# Tuning a nanobody against MutT

The target was 8-oxo-dGTP pyrophosphatase MutT, a NUDIX family enzyme from Actinomycetes.

Target sequence: MTETPTDETPTELRTAVRVLPIDGDGRVLLLHGFDPARPAEPYWFTVGGGLEPGETPAEAAVRELAEEVGLAATPDRLVGPLAEATIEFWFDSVRYLQQQTYYAVRVAPDPITFAGQDAIEHASIDAYAWFSAAELAGTTDPVYPDDLADLLARAVAALA

Starting nanobody, numbered sequentially rather than by an antibody scheme: QVQLQESGGGSVQAGGSLRLSCVASGSTSRIDAMDWYRQAPGKQRELVAGILNDGRTNYGDFVKGRFTISRDNAKNTVYLQMDSLKPEDTAVYYCAARESFGPYGSDRYWGHGTQVTVSS

The predicted pose of the binder on its target:
Amino acid sequence: MTETPTDETPTELRTAVRVLPIDGDGRVLLLHGFDPARPAEPYWFTVGGGLEPGETPAEAAVRELAEEVGLAATPDRLVGPLAEATIEFWFDSVRYLQQQTYYAVRVAPDPITFAGQDAIEHASIDAYAWFSAAELAGTTDPVYPDDLADLLARAVAALA
Amino acid sequence: QVQLQESGGGSVQAGGSLRLSCVASGSTSRIDAMDWYRQAPGKQRELVAGILNDGRTNYGDFVKGRFTISRDNAKNTVYLQMDSLKPEDTAVYYCAARESFGPYGSDRYWGHGTQVTVSS
């Protein structure tokens, strides 16, 4: 039989990490992408993803940097948590609560590469860019999180 | 819960070929993509190839046309055809499945791995 569609429907818990790579000019690297099912609704967002079993958030952040954008770091170079957020969403009739934590890291001017992205990422991420706080205010596509300019200021301060 | 089982690993001389298989079982209706990774001792895990449910594929740069990922009519099975194998392809090869939640991220499930050894 199908799932129970009541207010007692189980809530699934997920944990994710987000990373703000910061260049020498204090700009943050963002990815541009979309849900493959809705390619006309793109957005800018932070590097990150879910934790794997046995990972600390810092370890997951380092892994996501390497996999998504080809940047190297070590956990001890991360600053954070800069922020924590809980987001709620419904997907496939299941309610999710996702806790996510933001870190930052100063990165060298190494080339960005998508070569380590998996099939979903490769299909759904089509660009990257470096943004100053001023440039974030001028974007045409939505930028997530909504308070990214504040997070960027905190990241630059913590890395100084 | 999704369980992944790899098979087809083994030893081969350089220039040879192997075909890896990965069978997914359990709650597989939510799998959006399947990927092959590899990890050699002392090295970081790296993407080899991936395939979406709609058949789109991608490959790591080191593959250079030597490997082909495919999905067959026996649902929830993906293959990695590896041709022109080199000693540097020696690694444990892992199957992974990805469940996407759109803008909310995704989850990844891992198989146990299968050893591929390429001798000179």

All structures, and every gain, loss or tie in binding, were computed rather than measured.

## CDR3 and its aromatic and charged partners

Step 1 made two substitutions in the binder's CDR3 loop, F101Y and Y104R. Introduced into the starting design, they were a large setback for predicted binding. F101 had rested against the target's R14, F89, F91 and Y96, while Y104 lay against target F89 and made backbone hydrogen bonds to R14 and Q98.

The variant could not be placed reliably on the target, so its contacts were unknown. An extra hydroxyl may have fitted poorly among the aromatic rings, or the new arginine may have been repelled by target R14, but the effects could not be separated. The starting design remained the parent, the best design so far and the basis for the next step.

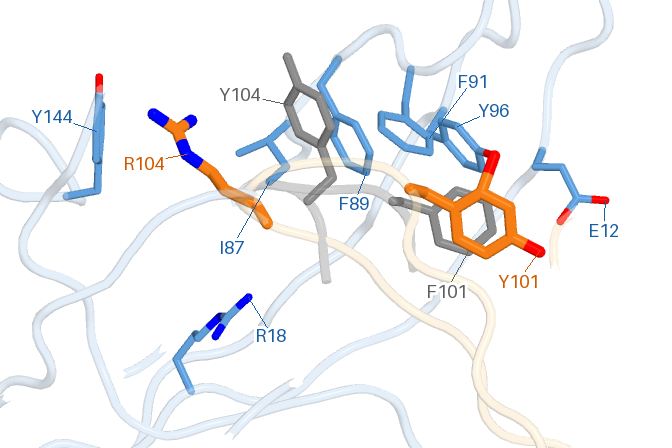
F101Y and Y104R near target R18, I87, F89, F91 and Y96, with old side chains in gray, new ones in orange and target residues in blue. The close-ups each come from a single predicted structure, whose polar contacts are dashed; the text goes by what most predictions agree on, which may be fewer bonds.

Step 2 paired R56K in CDR2 with D107K in CDR3. When these were applied, the hold on the target was expected to weaken sharply. Binder R56 had only grazed target P36 and A123, whereas D107 had formed a salt bridge with target R14. No dependable binding position emerged for the variant. Putting a positive lysine where an acid had faced an arginine seemed the likelier cause, although neither substitution was tested alone. Both were dropped.

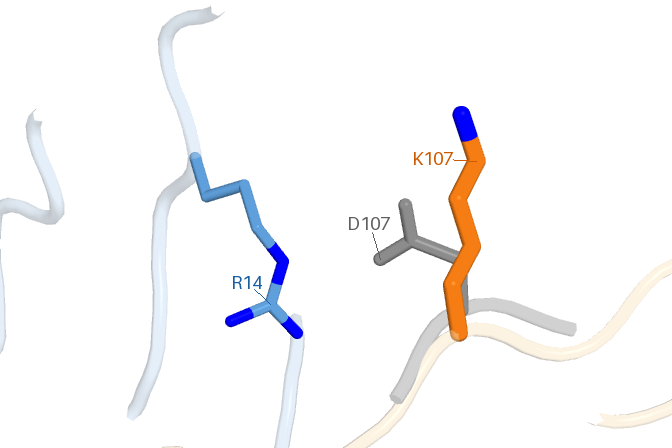
The binder's D107K substitution beside target R14.

Step 3 tried R108M in CDR3, and for this substitution predicted binding was much lower. The arginine had made salt bridges with the target's E52, E67 and D118, despite lying near the positive target residue R63. Methionine is also long and flexible but has no charge, and with it the modelled complex became uncertain. This suggested that the acidic patch needed a positive partner and that length alone would not do. The parent kept R108.

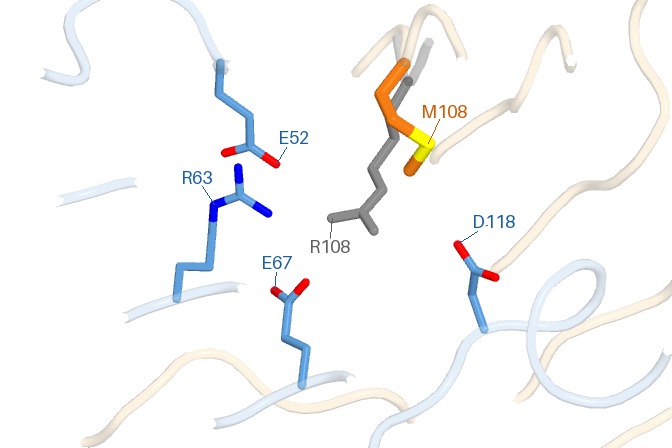
R108M among target E52, R63, E67 and D118, with the variant overlaid on the parent's pose.

## CDR2 against the target helix

Step 4 introduced L52I in CDR2, an improvement for predicted binding. Leucine had sat against A119, I120 and A123, a nonpolar patch on a target helix, and isoleucine met the same residues, so the contacts did not explain the gain. Isoleucine branches closer to the backbone, which may have steadied the loop or given a snugger fit. L52I was carried forward in the new parent.

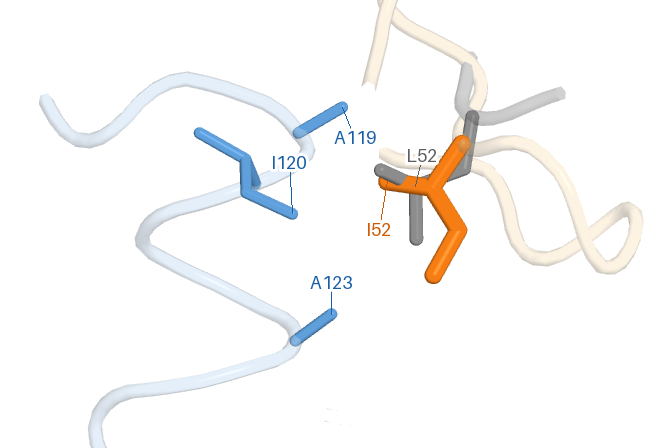
L52I against target A119, I120 and A123.

## The middle of CDR3

In step 5, when Y104S was applied, contact with the target was predicted to weaken greatly. In this parent, the tyrosine leaned on target I87 and F89 and made backbone hydrogen bonds to R14, R18 and Q98. The serine variant found no convincing position on the target. Serine could in principle make the same backbone bonds, so the ring probably mattered, both to cover the hydrophobic surface and to hold the loop where those bonds could form. Y104 stayed.

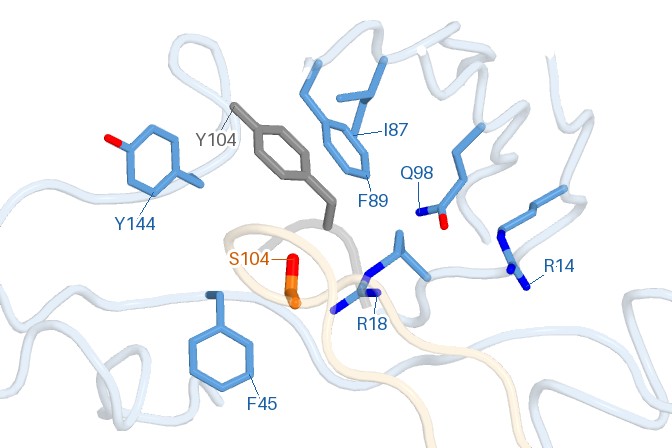
Y104S with target R14, R18, I87, F89 and Q98 around it.

Step 6 combined F101W and G105A, and for this pair computed binding was far lower. F101 had been nestled among target R14, F89, F91 and Y96, and G105 had only brushed R14 and R18. The new complex was too uncertain to interpret. Tryptophan may have been too large for the phenylalanine's site, or alanine may have hindered a backbone turn that glycine allows. Either could have been responsible, and the parent was unchanged.

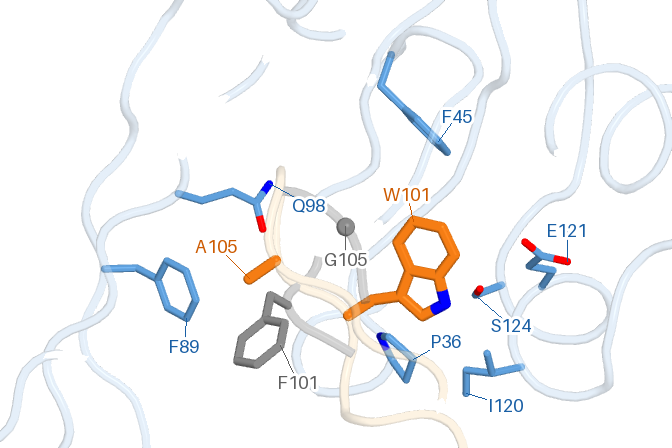
F101W and G105A near target F45, F89, Q98, I120 and E121.

Step 7 brought S100Y and P103W into the binder, and together they improved predicted binding. Serine 100 had scarcely reached target F91 and I120, but tyrosine extended to the target's D35, P36, I120 and S124. Proline 103 had lain against target Y43 and Y144, with a backbone hydrogen bond to R18. Tryptophan kept those contacts, reached target F45 and added a backbone hydrogen bond to Y43.

Both larger rings appeared to cover surface that had been left open, and replacing proline also freed a backbone NH for hydrogen bonding. How much each substitution contributed was unknown. Both joined L52I in the parent.

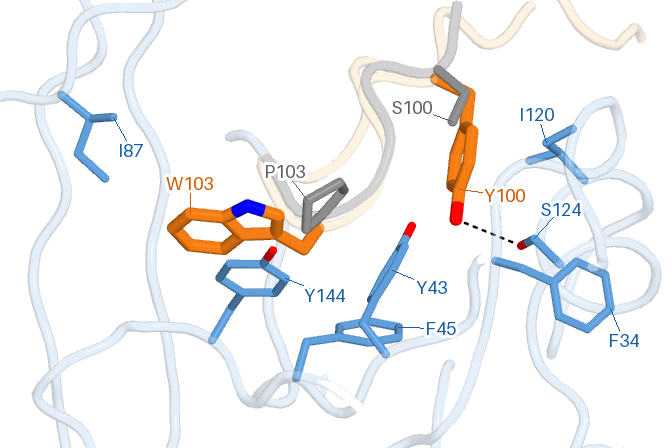
S100Y and P103W with target F34, Y43, F45, I120, S124 and Y144.

## The base of CDR3 and target D118 and E121

When R98K was applied in step 8, binding was expected to strengthen. Arginine had formed salt bridges with target D118 and E121 and touched I120. Lysine preserved all of this and also settled against D118. Elsewhere, binder R30 gained a salt bridge with target E12 and lost a hydrogen bond to Y96, while binder D32 came near the similarly charged target D92.

The slimmer lysine may have delivered the same charge with a better fit, though the shifts elsewhere could also have counted. R98K became part of the parent.

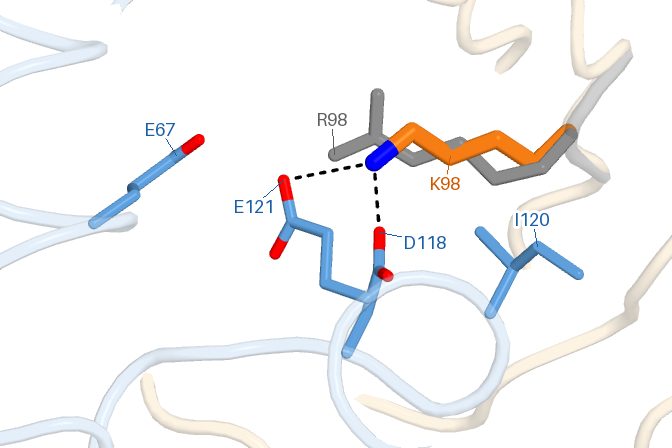
R98K beside target E67, D118, I120 and E121.

Step 9 made K98N and W103V, for which modelled binding was much lower. The short, neutral asparagine held no consistent contact with the target, giving up the salt bridges to D118 and E121. Valine only skimmed target R18 and Y43, where tryptophan had covered Y43, F45, Y144 and P145.

The whole binder also shifted. Its R30 lost the salt bridge to target E12, its S106 lost a backbone hydrogen bond with target G50, and its D32 moved away from target D92. Because charge and aromatic bulk were removed together, neither could take the blame alone. The parent retained K98 and W103.

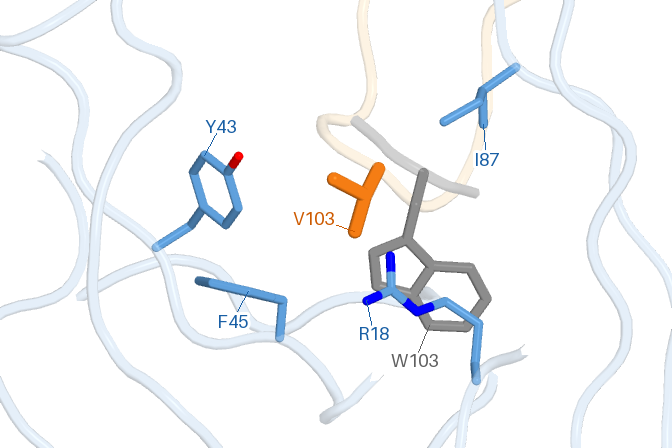
W103V near target R18, Y43, F45 and I87, with the parent overlaid on the variant's pose.

## CDR2 around target A119

Introduced in step 10, I51T was a roughly neutral change for predicted binding. Both isoleucine and threonine made only glancing contact with target A119. Binder D32 no longer sat close to target D92, but easing that possible repulsion brought no clear benefit. Position 51 seemed to contribute little directly, and the parent kept its isoleucine.

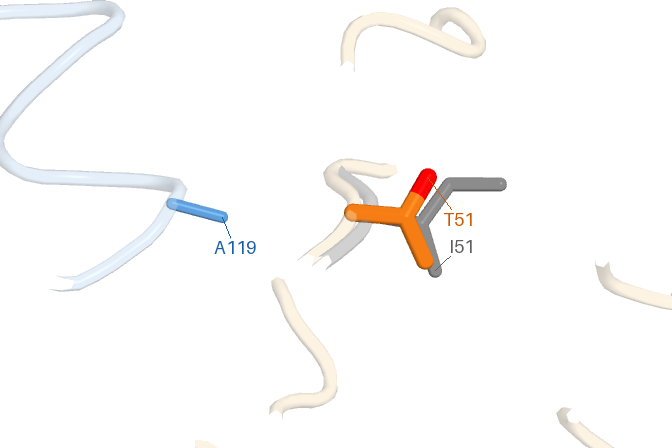
I51T next to target A119.

Step 11 applied G50Q to the binder, and its grip on the target was predicted to weaken severely. Like its neighbor I51, the glycine had made only faint contact with target A119, yet the glutamine variant had no well-defined bound arrangement. There may have been no room for a side chain so close to the target helix, or the nanobody's own local structure may have depended on glycine. The substitution was discarded.

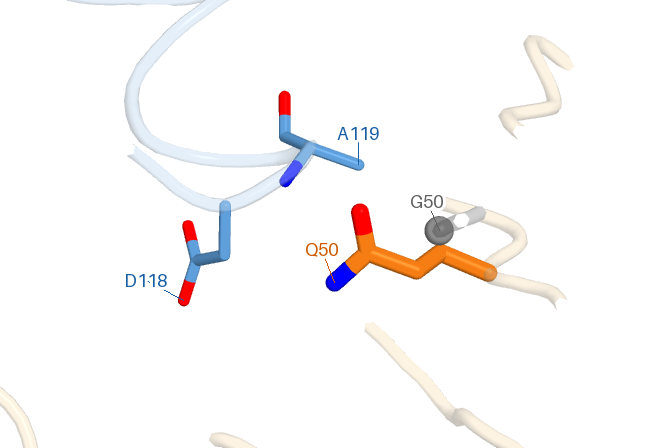
Binder G50Q beside target D118 and A119.

Step 12 tried G50N at the same binder position, and predicted binding was again far lower than the parent's. Glycine's light contact with target A119 gave way to a complex that could not be modelled with confidence. Asparagine is shorter than glutamine but was no rescue, which fitted the idea of a site with very little room. Smaller side chains went untested, and G50 stayed.

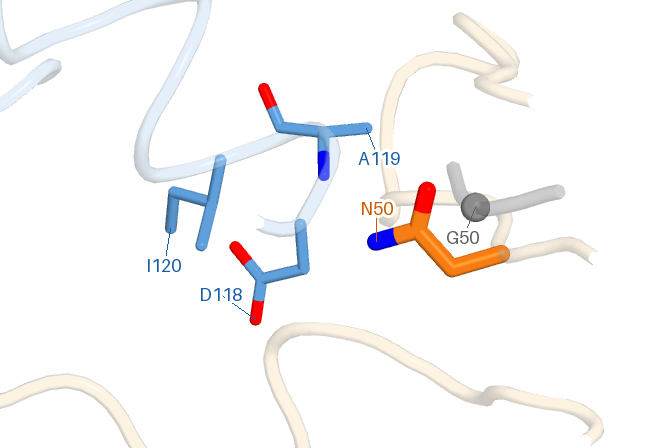
Binder G50N beside target D118, A119 and I120.

## CDR1 and target E12

Step 13 introduced R30I in CDR1, an essentially neutral change for computed binding. Arginine's salt bridge with target E12 disappeared, and isoleucine found no lasting partner. Meanwhile binder E99 gained a hydrogen bond to target Y96, and binder K98 lost its close fit against target D118 and I120. The E12 salt bridge may have been worth little, or the new hydrogen bond may have offset the losses. R30 remained in the parent.

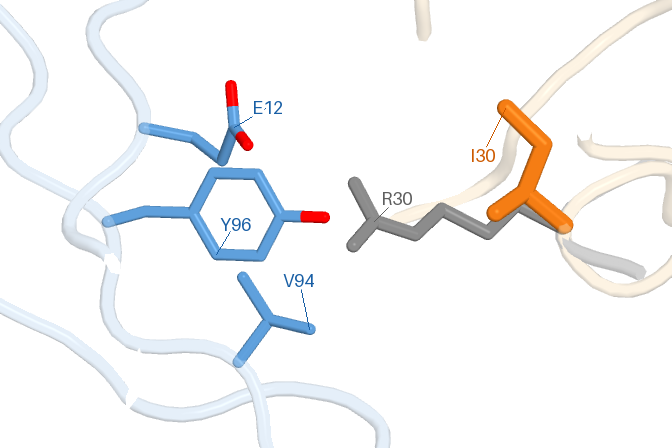
R30I near target E12, V94 and Y96.

## The helix face and the acidic patch

When I52V was applied in step 14, binding was expected to persist largely unchanged. Valine met target A119 and I120 just as isoleucine did in this parent. Binder R56 gained contact with target A123, while K98 sat less closely against target D118. Valine and isoleucine both branch at the first side-chain carbon, so this tie and the earlier gain over leucine suggested that shape mattered more than size. The parent kept I52.

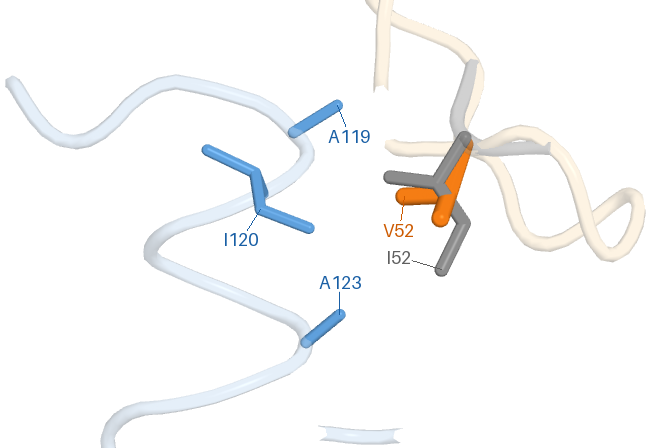
I52V against target A119, I120 and A123.

Step 15 made R108E in CDR3, and for this charge reversal predicted binding was far lower. The parent's arginine formed salt bridges with target E52 and E67, and the glutamate variant could not be positioned with any certainty. Glutamate was probably repelled by those acids, and any attraction to nearby target R63 evidently fell short. Together with R108M, this pointed to a need for positive charge, and R108 was retained.

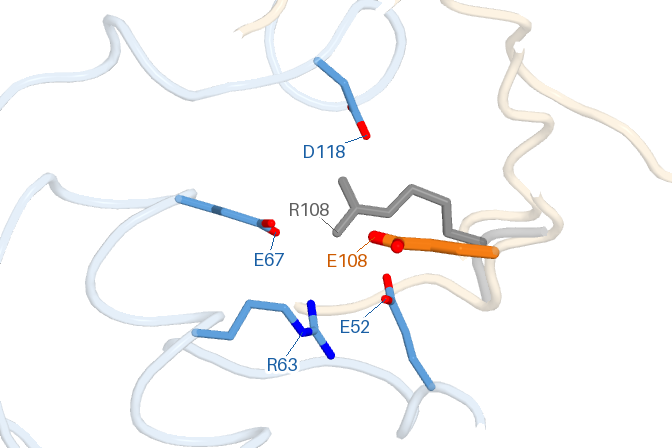
R108E among target E52, R63, E67 and D118, with the variant overlaid on the parent's pose.

## The whole interface

The best design was the parent established in step 8. It carried L52I, R98K, S100Y and P103W, its interface was modelled with confidence, and its predicted binding was far better than that of the starting design.

Final sequence: QVQLQESGGGSVQAGGSLRLSCVASGSTSRIDAMDWYRQAPGKQRELVAGIINDGRTNYGDFVKGRFTISRDNAKNTVYLQMDSLKPEDTAVYYCAAKEYFGWYGSDRYWGHGTQVTVSS

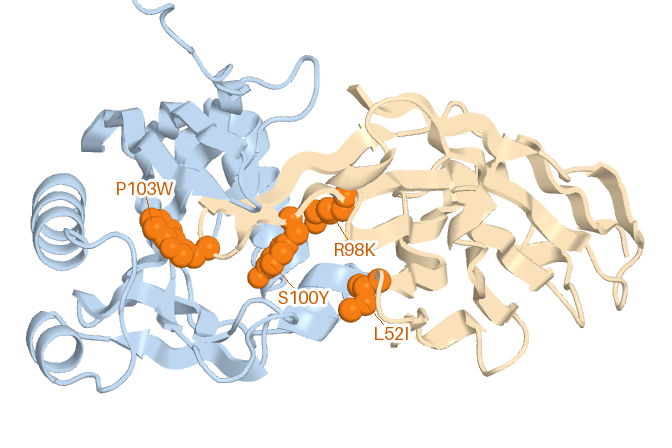
The final complex, with the target in pale blue, the binder in pale orange and the side chains from L52I, R98K, S100Y and P103W as orange spheres.

The predictions favored a binder whose CDR3 carried most of the interface, largely through aromatic rings. Binder F101 sat among target F89, F91 and Y96, and Y104 covered I87 and F89. Binder Y100 and W103, which helped as a pair, reached the target surfaces around P36 and I120 and around Y43, F45 and Y144, respectively. Of these positions, only 104 was tested alone, and there serine was a poor substitute for the ring.

They also favored matched charges around those rings: arginine at binder position 108 for target E52 and E67, lysine over arginine at 98 for target D118 and E121, and probably an acid at 107 for target R14. In CDR2, they preferred isoleucine or valine at 52 against the target helix and glycine at 50. Binder positions 30 and 51 each tolerated the one substitution tried.

The changes to avoid, by these predictions, were removing or reversing the charge at binder position 108, shrinking Y104 to serine, and putting an amide side chain at 50. Evidence from paired substitutions also argued, less directly, against altering F101 or G105, reversing the charge of D107, and giving up the charge at 98 along with the large ring at 103.